# Reading a helicase surface through minibinder mutations

A histidine sits beside an arginine on a short helix of the target, a polar landmark at the edge of a largely hydrophobic patch. That target is a UvrD-like helicase C-terminal domain-containing protein from Alphaproteobacteria, and its designed partner is a 63-residue minibinder.

Target: MLPDRLDVEGVAPVWKTRLTNNAEKAEWLTQRIHEIDRMVQKATTIAVLVNEEEEVEALALELNDRLEEISLSAVACKDGKVVGNDRDVRVFNIRHIKGLEFEAVFFMDLDQTITQHPELFSKYLYVGATRAASYLGVTFCGDVPPQVVPLGRHFGQDWSM

Starting binder: GLNDAEFEAVLNLGRIVNPRFTKEELRALMRQTRERLEREGIDYTDSIWWFHLFKPVMRYAAQ

Predicted structure:
Amino acid sequence: MLPDRLDVEGVAPVWKTRLTNNAEKAEWLTQRIHEIDRMVQKATTIAVLVNEEEEVEALALELNDRLEEISLSAVACKDGKVVGNDRDVRVFNIRHIKGLEFEAVFFMDLDQTITQHPELFSKYLYVGATRAASYLGVTFCGDVPPQVVPLGRHFGQDWSM
Amino acid sequence: GLNDAEFEAVLNLGRIVNPRFTKEELRALMRQTRERLEREGIDYTDSIWWFHLFKPVMRYAAQ
Repeated sequence: MLPDRLDVEGVAPVWKTRLTNNAEKAEWLTQRIHEIDRMVQKATTIAVLVNEEEEVEALALELNDRLEEISLSAVACKDGKVVGNDRDVRVFNIRHIKGLEFEAVFFMDLDQTITQHPELFSKYLYVGATRAASYLGVTFCGDVPPQVVPLGRHFGQDWSM
Repeated sequence: GLNDAEFEAVLNLGRIVNPRFTKEELRALMRQTRERLEREGIDYTDSIWWFHLFKPVMRYAAQ
């Protein structure tokens, strides 16, 4: 009934509440991505997943501006087109994500997904379960939604520990 | 281990991934997963529950 092997790699997921604009999201993401970059000595595949296509380029621009200060880059993967180099942080609309596995996956605005896009919530959960190899991060515009409040002691604030 | 509220939250998320599973089926799967982890001496109750319990259960539910 269970798979033959259980996954034994990775670290506890992290989350952040009350990130209401792209500058705040990009700052938080940059800090988490910097932590991953320091922990891993090789190219690390990172996906940032947003709820709407128009958010793809907007967040990628804000994130790229900050990541350049630590010698990384972000690219907008418009319409799910996988672009950029292996080291680029890739921003996708969740609706268009490809079947690639990523070392790290970030779900942006998951509370909005639950309330405004409930059909996408199952896809976020599926992607997190199947495509986040080592790191998972989640942001909320507001407070933690009731669906995940009971799991709160299992989420951290960062990966410095 | 997971307390009752945490366990129920994981069940509810699993049903969102695949609503064709009943809670009873997912509850049985989660108990079997927990028993296997305990037999193998894997501590899933700390900060790594995601990789030892959540991901395997959700992958199974998605089949």

The landmark is the target's His154, next to Arg153. Each step makes one binder mutation in the parent, the best design so far. All structures and outcomes come from prediction rather than experiment, and real binding may differ.

## 1. What does Ser47 to Ala do?

Result: The calculation strongly disfavors it. In the parent, this helix 3 serine makes a backbone-to-backbone hydrogen bond with target Ala12, but the mutant cannot be placed confidently. Alanine keeps the same backbone, so that contact does not explain the loss.

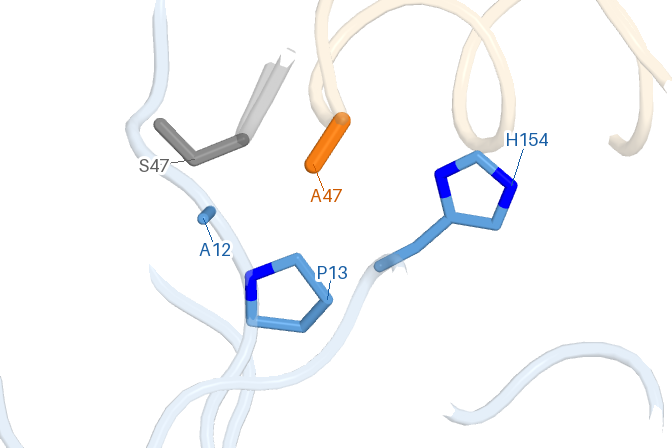
Ser47 to Ala near target Ala12, Pro13 and His154, with the old side chain gray, the new one orange and the target blue. Here and below, any dashes link polar atoms that lie close in one sampled model; some don't hold up in repeat predictions, and the text doesn't count them.

## 2. How does Lys55 to Glu fare?

Result: Predicted binding is much weaker. The helix 3 lysine rests against target Ala129 and hydrogen-bonds to the backbone of Ala132. Glutamate, which yields no reliable pose, reverses the charge and probably cannot supply that bond.

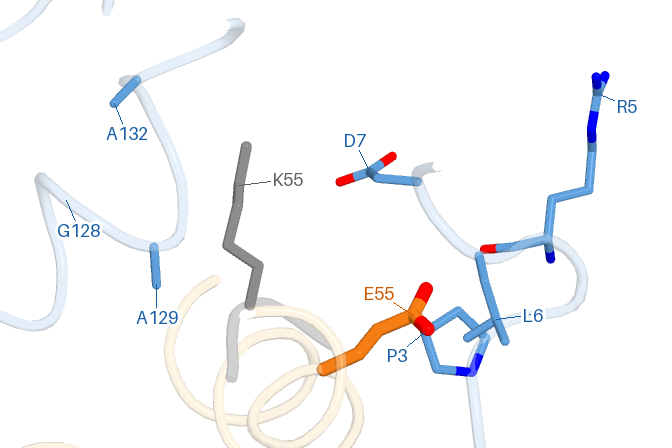
Lys55 to Glu, overlaid on the parent's pose, near target Ala129 and Ala132.

## 3. What follows from Glu6 to Asp?

Result: The modelled interface deteriorates sharply. From helix 1, Glu6 lies against target Leu151, forms a salt bridge with Arg153 and hydrogen-bonds to His154. Aspartate leaves the binding mode uncertain. It keeps the charge but is one carbon shorter, suggesting that reach matters.

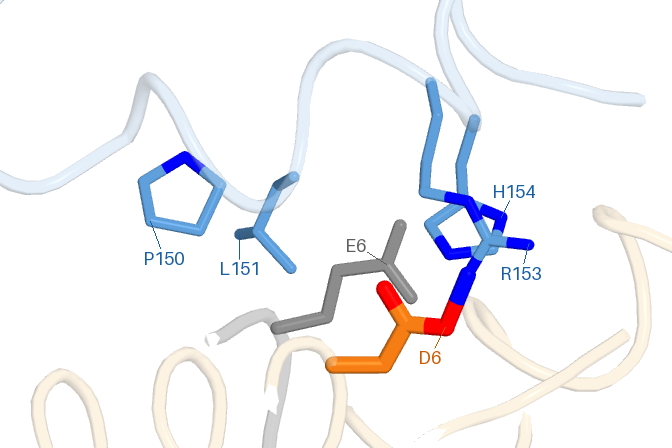
Glu6 to Asp beside target Leu151, Arg153 and His154.

## 4. What about Leu13 to Met?

Result: It is predicted to destabilize the complex greatly. Leu13, on helix 1, nestles among target Phe121, Leu125 and Val148. With methionine no dependable pose emerges, perhaps because a flexible, unbranched chain fits this hydrophobic spot less snugly.

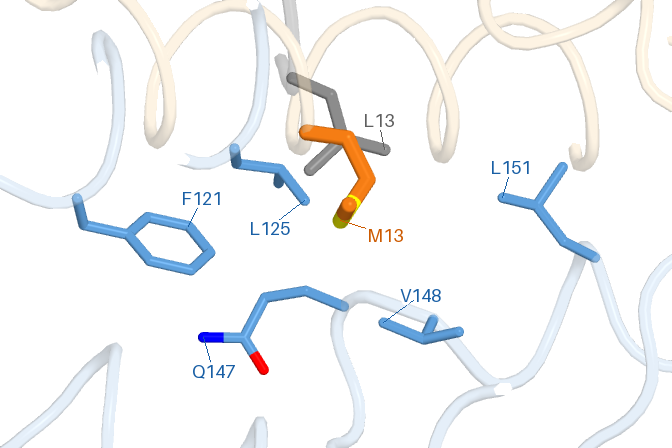
Leu13 to Met among target Phe121, Leu125 and Val148.

## 5. And Leu29 to Met?

Result: The calculation heavily disfavors it. This helix 2 leucine only grazes target Leu2, yet the mutant has no trustworthy placement. So slight a contact offers little explanation.

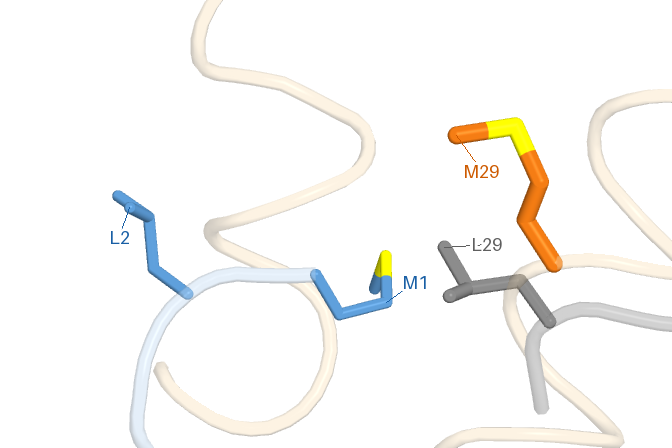
Leu29 to Met near target Met1 and Leu2.

## 6. What happens with Lys55 to Ser?

Result: The binder is predicted to bind far more weakly. Lysine's contacts with target Ala129 and Ala132 give way to an uncertain pose. Serine is neutral, so charge reversal alone cannot account for both losses here. Lysine's long reach and terminal amine probably matter.

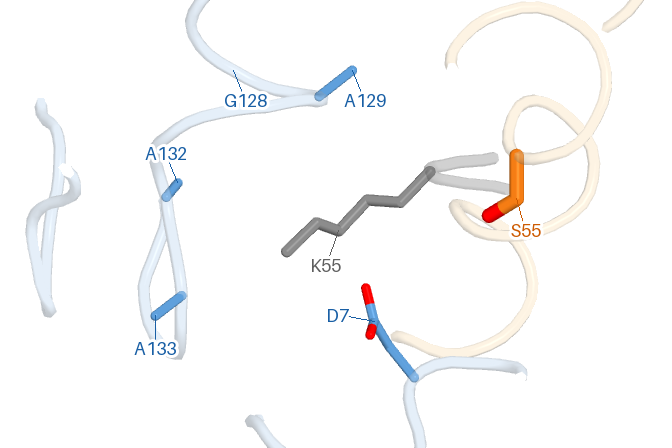
Lys55 to Ser, overlaid on the parent's pose, near target Ala129, Ala132 and Ala133.

## 7. How does Pro56 to Glu fare?

Result: The modelled interface improves, and this design becomes the parent. The proline just brushes target Pro3, and glutamate makes no lasting contact. Removing a proline may relax helix 3.

The pose shifts. Binder Ser47 now touches and hydrogen-bonds to target His154, and binder Ile48 meets target Gly10. Binder Leu2 and Glu6 stop packing against His154, while binder Leu13 leaves target Phe121.

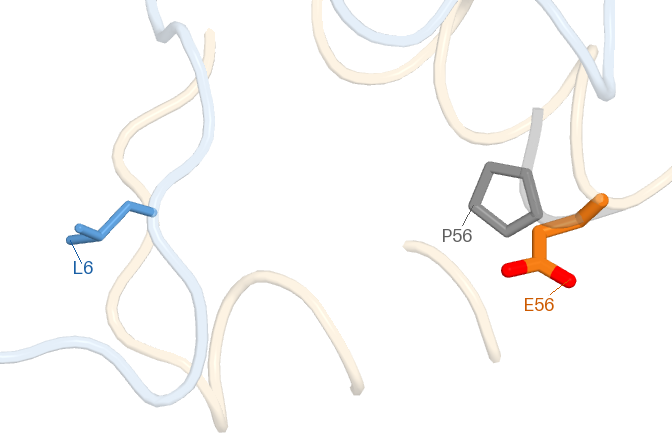
Pro56 to Glu near target Leu6.

## 8. What does Ala62 to Gly do?

Result: The calculation strongly favors it, and it is carried forward. Alanine, at the end of helix 3, leans on target Tyr126, which glycine scarcely reaches. Elsewhere, binder Val17 gains Tyr126, binder Leu13 regains target Phe121, and binder Phe54 meets target Leu136. Dropping a methyl group may let these larger side chains settle in.

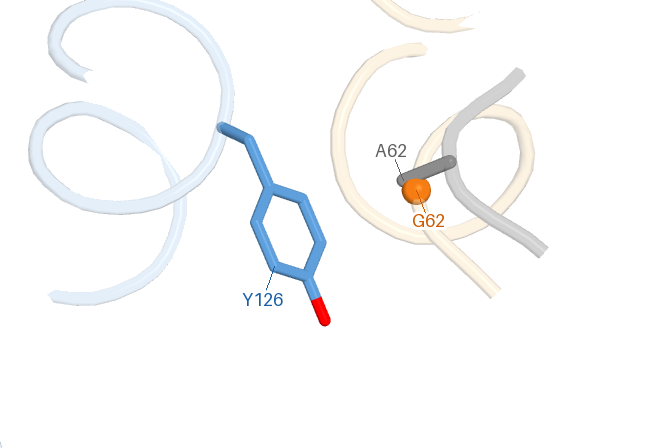
Ala62 to Gly beside target Tyr126.

## 9. What about Leu13 to Ile?

Result: Predicted binding weakens greatly. Of leucine's three target partners, isoleucine keeps only Leu125, and the new contacts of binder Val17 and Phe54 disappear. The two side chains are isomers, so the position of the branch seems to matter.

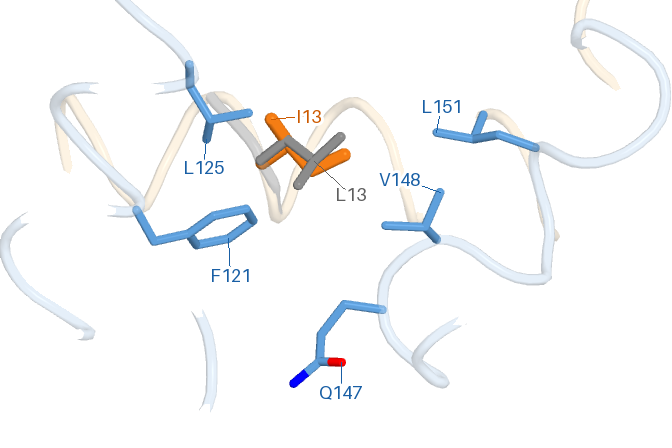
Leu13 to Ile among target Phe121, Leu125 and Val148.

## 10. What follows from Glu6 to Gln?

Result: It is predicted to destabilize the complex. Glutamine trades the bonds to target Arg153 and His154 for packing and a backbone hydrogen bond at Pro150, while keeping Leu151. Binder Ala5 gains target Pro150, but binder Gly1 loses its bond to Arg153. Taken with step 3, this suggests the position needs both length and charge.

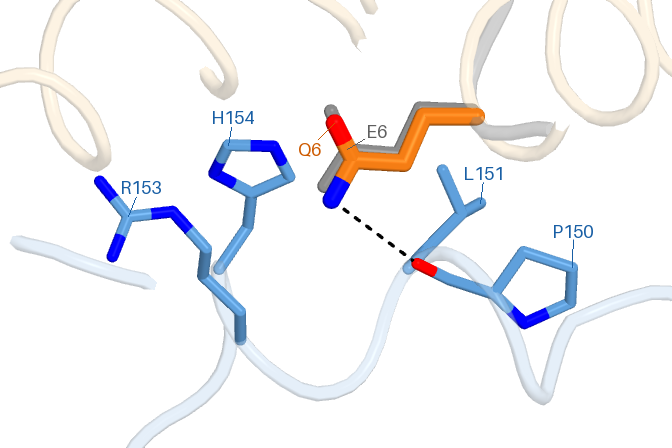
Glu6 to Gln beside target Pro150, Leu151, Arg153 and His154.

## 11. What happens with Phe54 to Asp?

Result: The modelled interface deteriorates badly. The helix 3 phenylalanine covers target Leu125, Ala129 and Leu136, whereas the mutant finds no convincing pose. Burying a small, charged group against this nonpolar surface is probably costly.

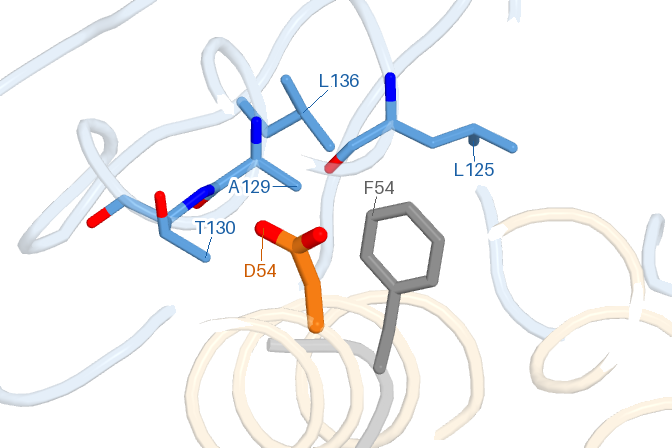
Phe54 to Asp, overlaid on the parent's pose, near target Leu125, Ala129 and Leu136.

## 12. And Ser47 to Gly?

Result: It is strongly disfavored by the calculation. In this parent, serine sits against target Ala12 and His154 and hydrogen-bonds to the Arg153 backbone. Glycine keeps only glancing contacts. Binder Glu6 regains packing on target His154, but binder Leu13 and Val17 lose target Phe121 and Leu125, respectively. Both replacements for serine lack its hydroxyl, which may be the common cause.

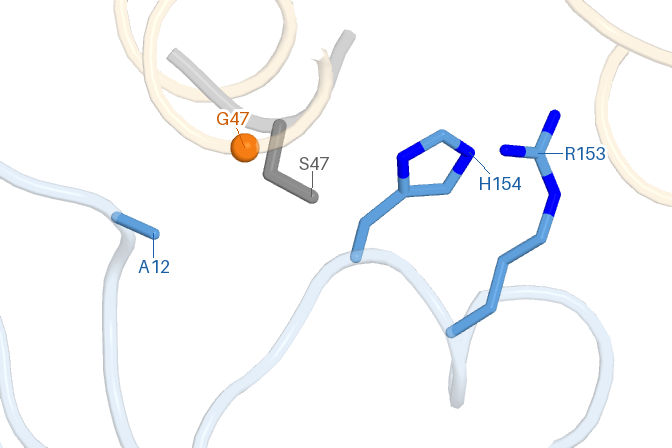
Ser47 to Gly near target Ala12, Arg153 and His154.

## 13. How does Leu13 to Phe fare?

Result: Weaker binding is predicted. The ring keeps target Phe121 and Leu125 but exchanges Val148 for Gln147 and Leu151. Binder Val17, Phe51 and Phe54 each lose a contact, so the extra bulk may unseat other parts of the interface. Leucine's shape appears to suit this spot best of those tried.

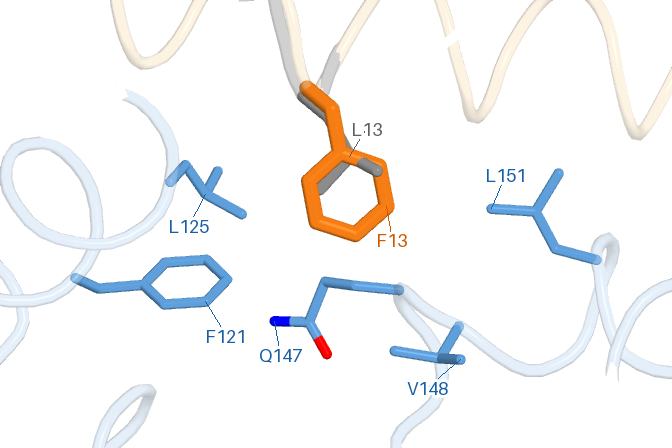
Leu13 to Phe among target Phe121, Leu125, Gln147, Val148 and Leu151.

## 14. What does Trp50 to Phe do?

Result: The design is predicted to bind more tightly and becomes the parent. On helix 3, phenylalanine keeps tryptophan's contacts with target Leu151, His154 and Phe155 but releases Pro13. Binder Ser47 loses its bond to the target's Arg153 backbone, and binder Phe54 leaves target Leu136. The smaller ring may fit more comfortably, though the contacts alone do not explain the gain.

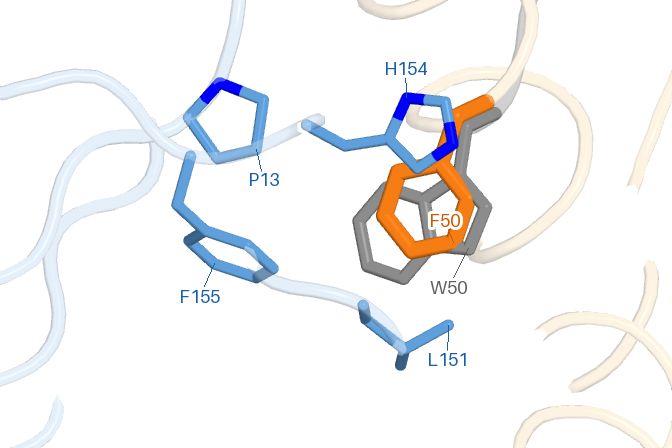
Trp50 to Phe among target Pro13, Leu151, His154 and Phe155.

## 15. What about Met58 to Gln?

Result: The modelled interface deteriorates substantially. Methionine, on helix 3, lies across target Leu125 and Ala129, while glutamine touches Tyr126 instead. Binder Ile16 and Val17 also lose target Leu125, suggesting that a polar amide disrupts the hydrophobic cluster around it.

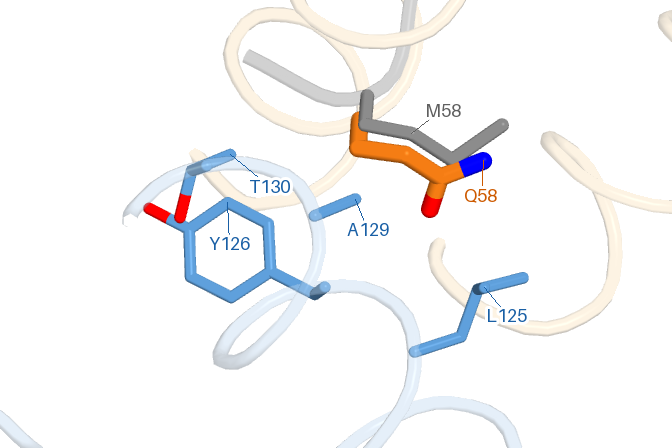
Met58 to Gln near target Leu125, Tyr126 and Ala129.

## 16. What follows from Phe50 to His?

Result: A large destabilization is predicted. Histidine keeps target Leu151 and His154 but misses Phe155, and binder Leu13 loses target Val148. Although a smaller ring was favored in step 14, this one is probably too small or too polar.

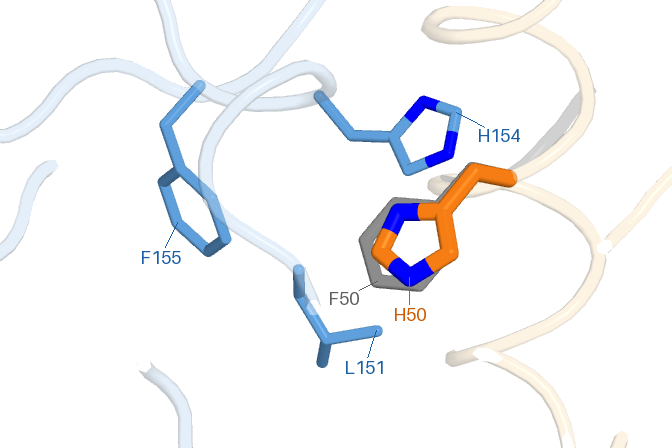
Phe50 to His beside target Leu151, His154 and Phe155.

## 17. What happens with Ile48 to Lys?

Result: The calculation disfavors it. The helix 3 isoleucine rests on target Val11, whereas lysine lies along Glu9 and Gly10 of the same loop. No salt bridge appears, so the mutation seems to give up a hydrophobic contact for little return.

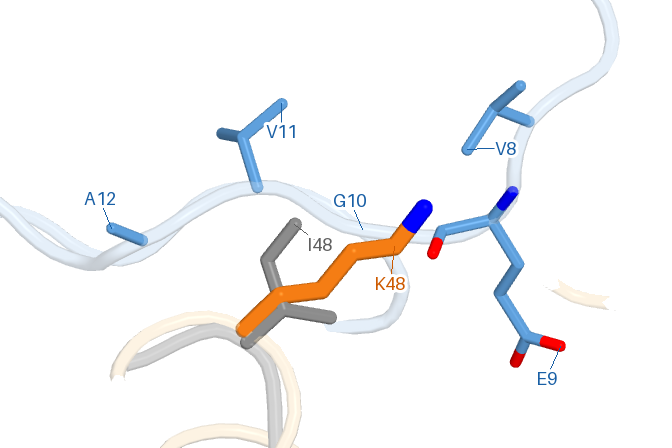
Ile48 to Lys along target Glu9, Gly10 and Val11.

## What this target wants from a binder

The best design carries Pro56 to Glu, Ala62 to Gly and Trp50 to Phe. The calculation strongly favors it over the start and models its interface confidently.

Final binder: GLNDAEFEAVLNLGRIVNPRFTKEELRALMRQTRERLEREGIDYTDSIWFFHLFKEVMRYAGQ

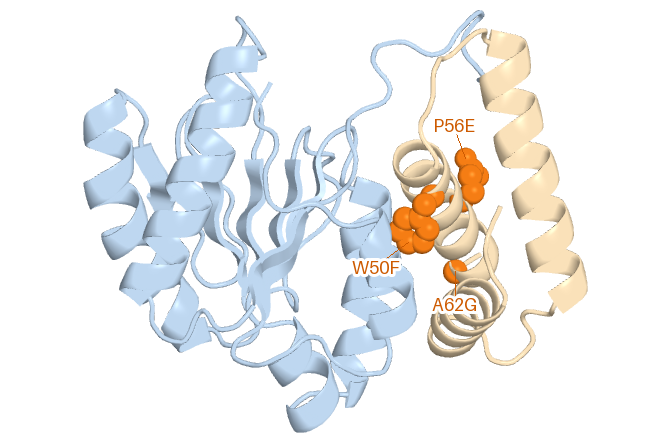
The final complex, with the target pale blue, the binder pale orange and side chains that differ from the start as orange spheres.

The predictions favor a closely fitted hydrophobic cluster around target Leu125, built from binder Leu13, Ile16, Val17, Phe54 and Met58. Position 13 prefers leucine even over its close relatives. At binder position 50, a medium-sized nonpolar ring suits target Leu151, His154 and Phe155, while binder Ile48 covers target Val11.

The favored polar contacts need the right reach and chemistry. Binder Glu6 pairs with target Arg153 and His154, binder Ser47 hydrogen-bonds to His154, and binder Lys55 reaches the target backbone at Ala132 and Ala133. Away from the main contacts, the models prefer glutamate to proline at binder position 56, glycine to alanine at 62, and leucine to methionine at 29.

The calculations argue against shortening or neutralizing binder Glu6 or Lys55, removing the hydroxyl of Ser47, and putting polar or charged side chains at binder positions 48, 50, 54 or 58.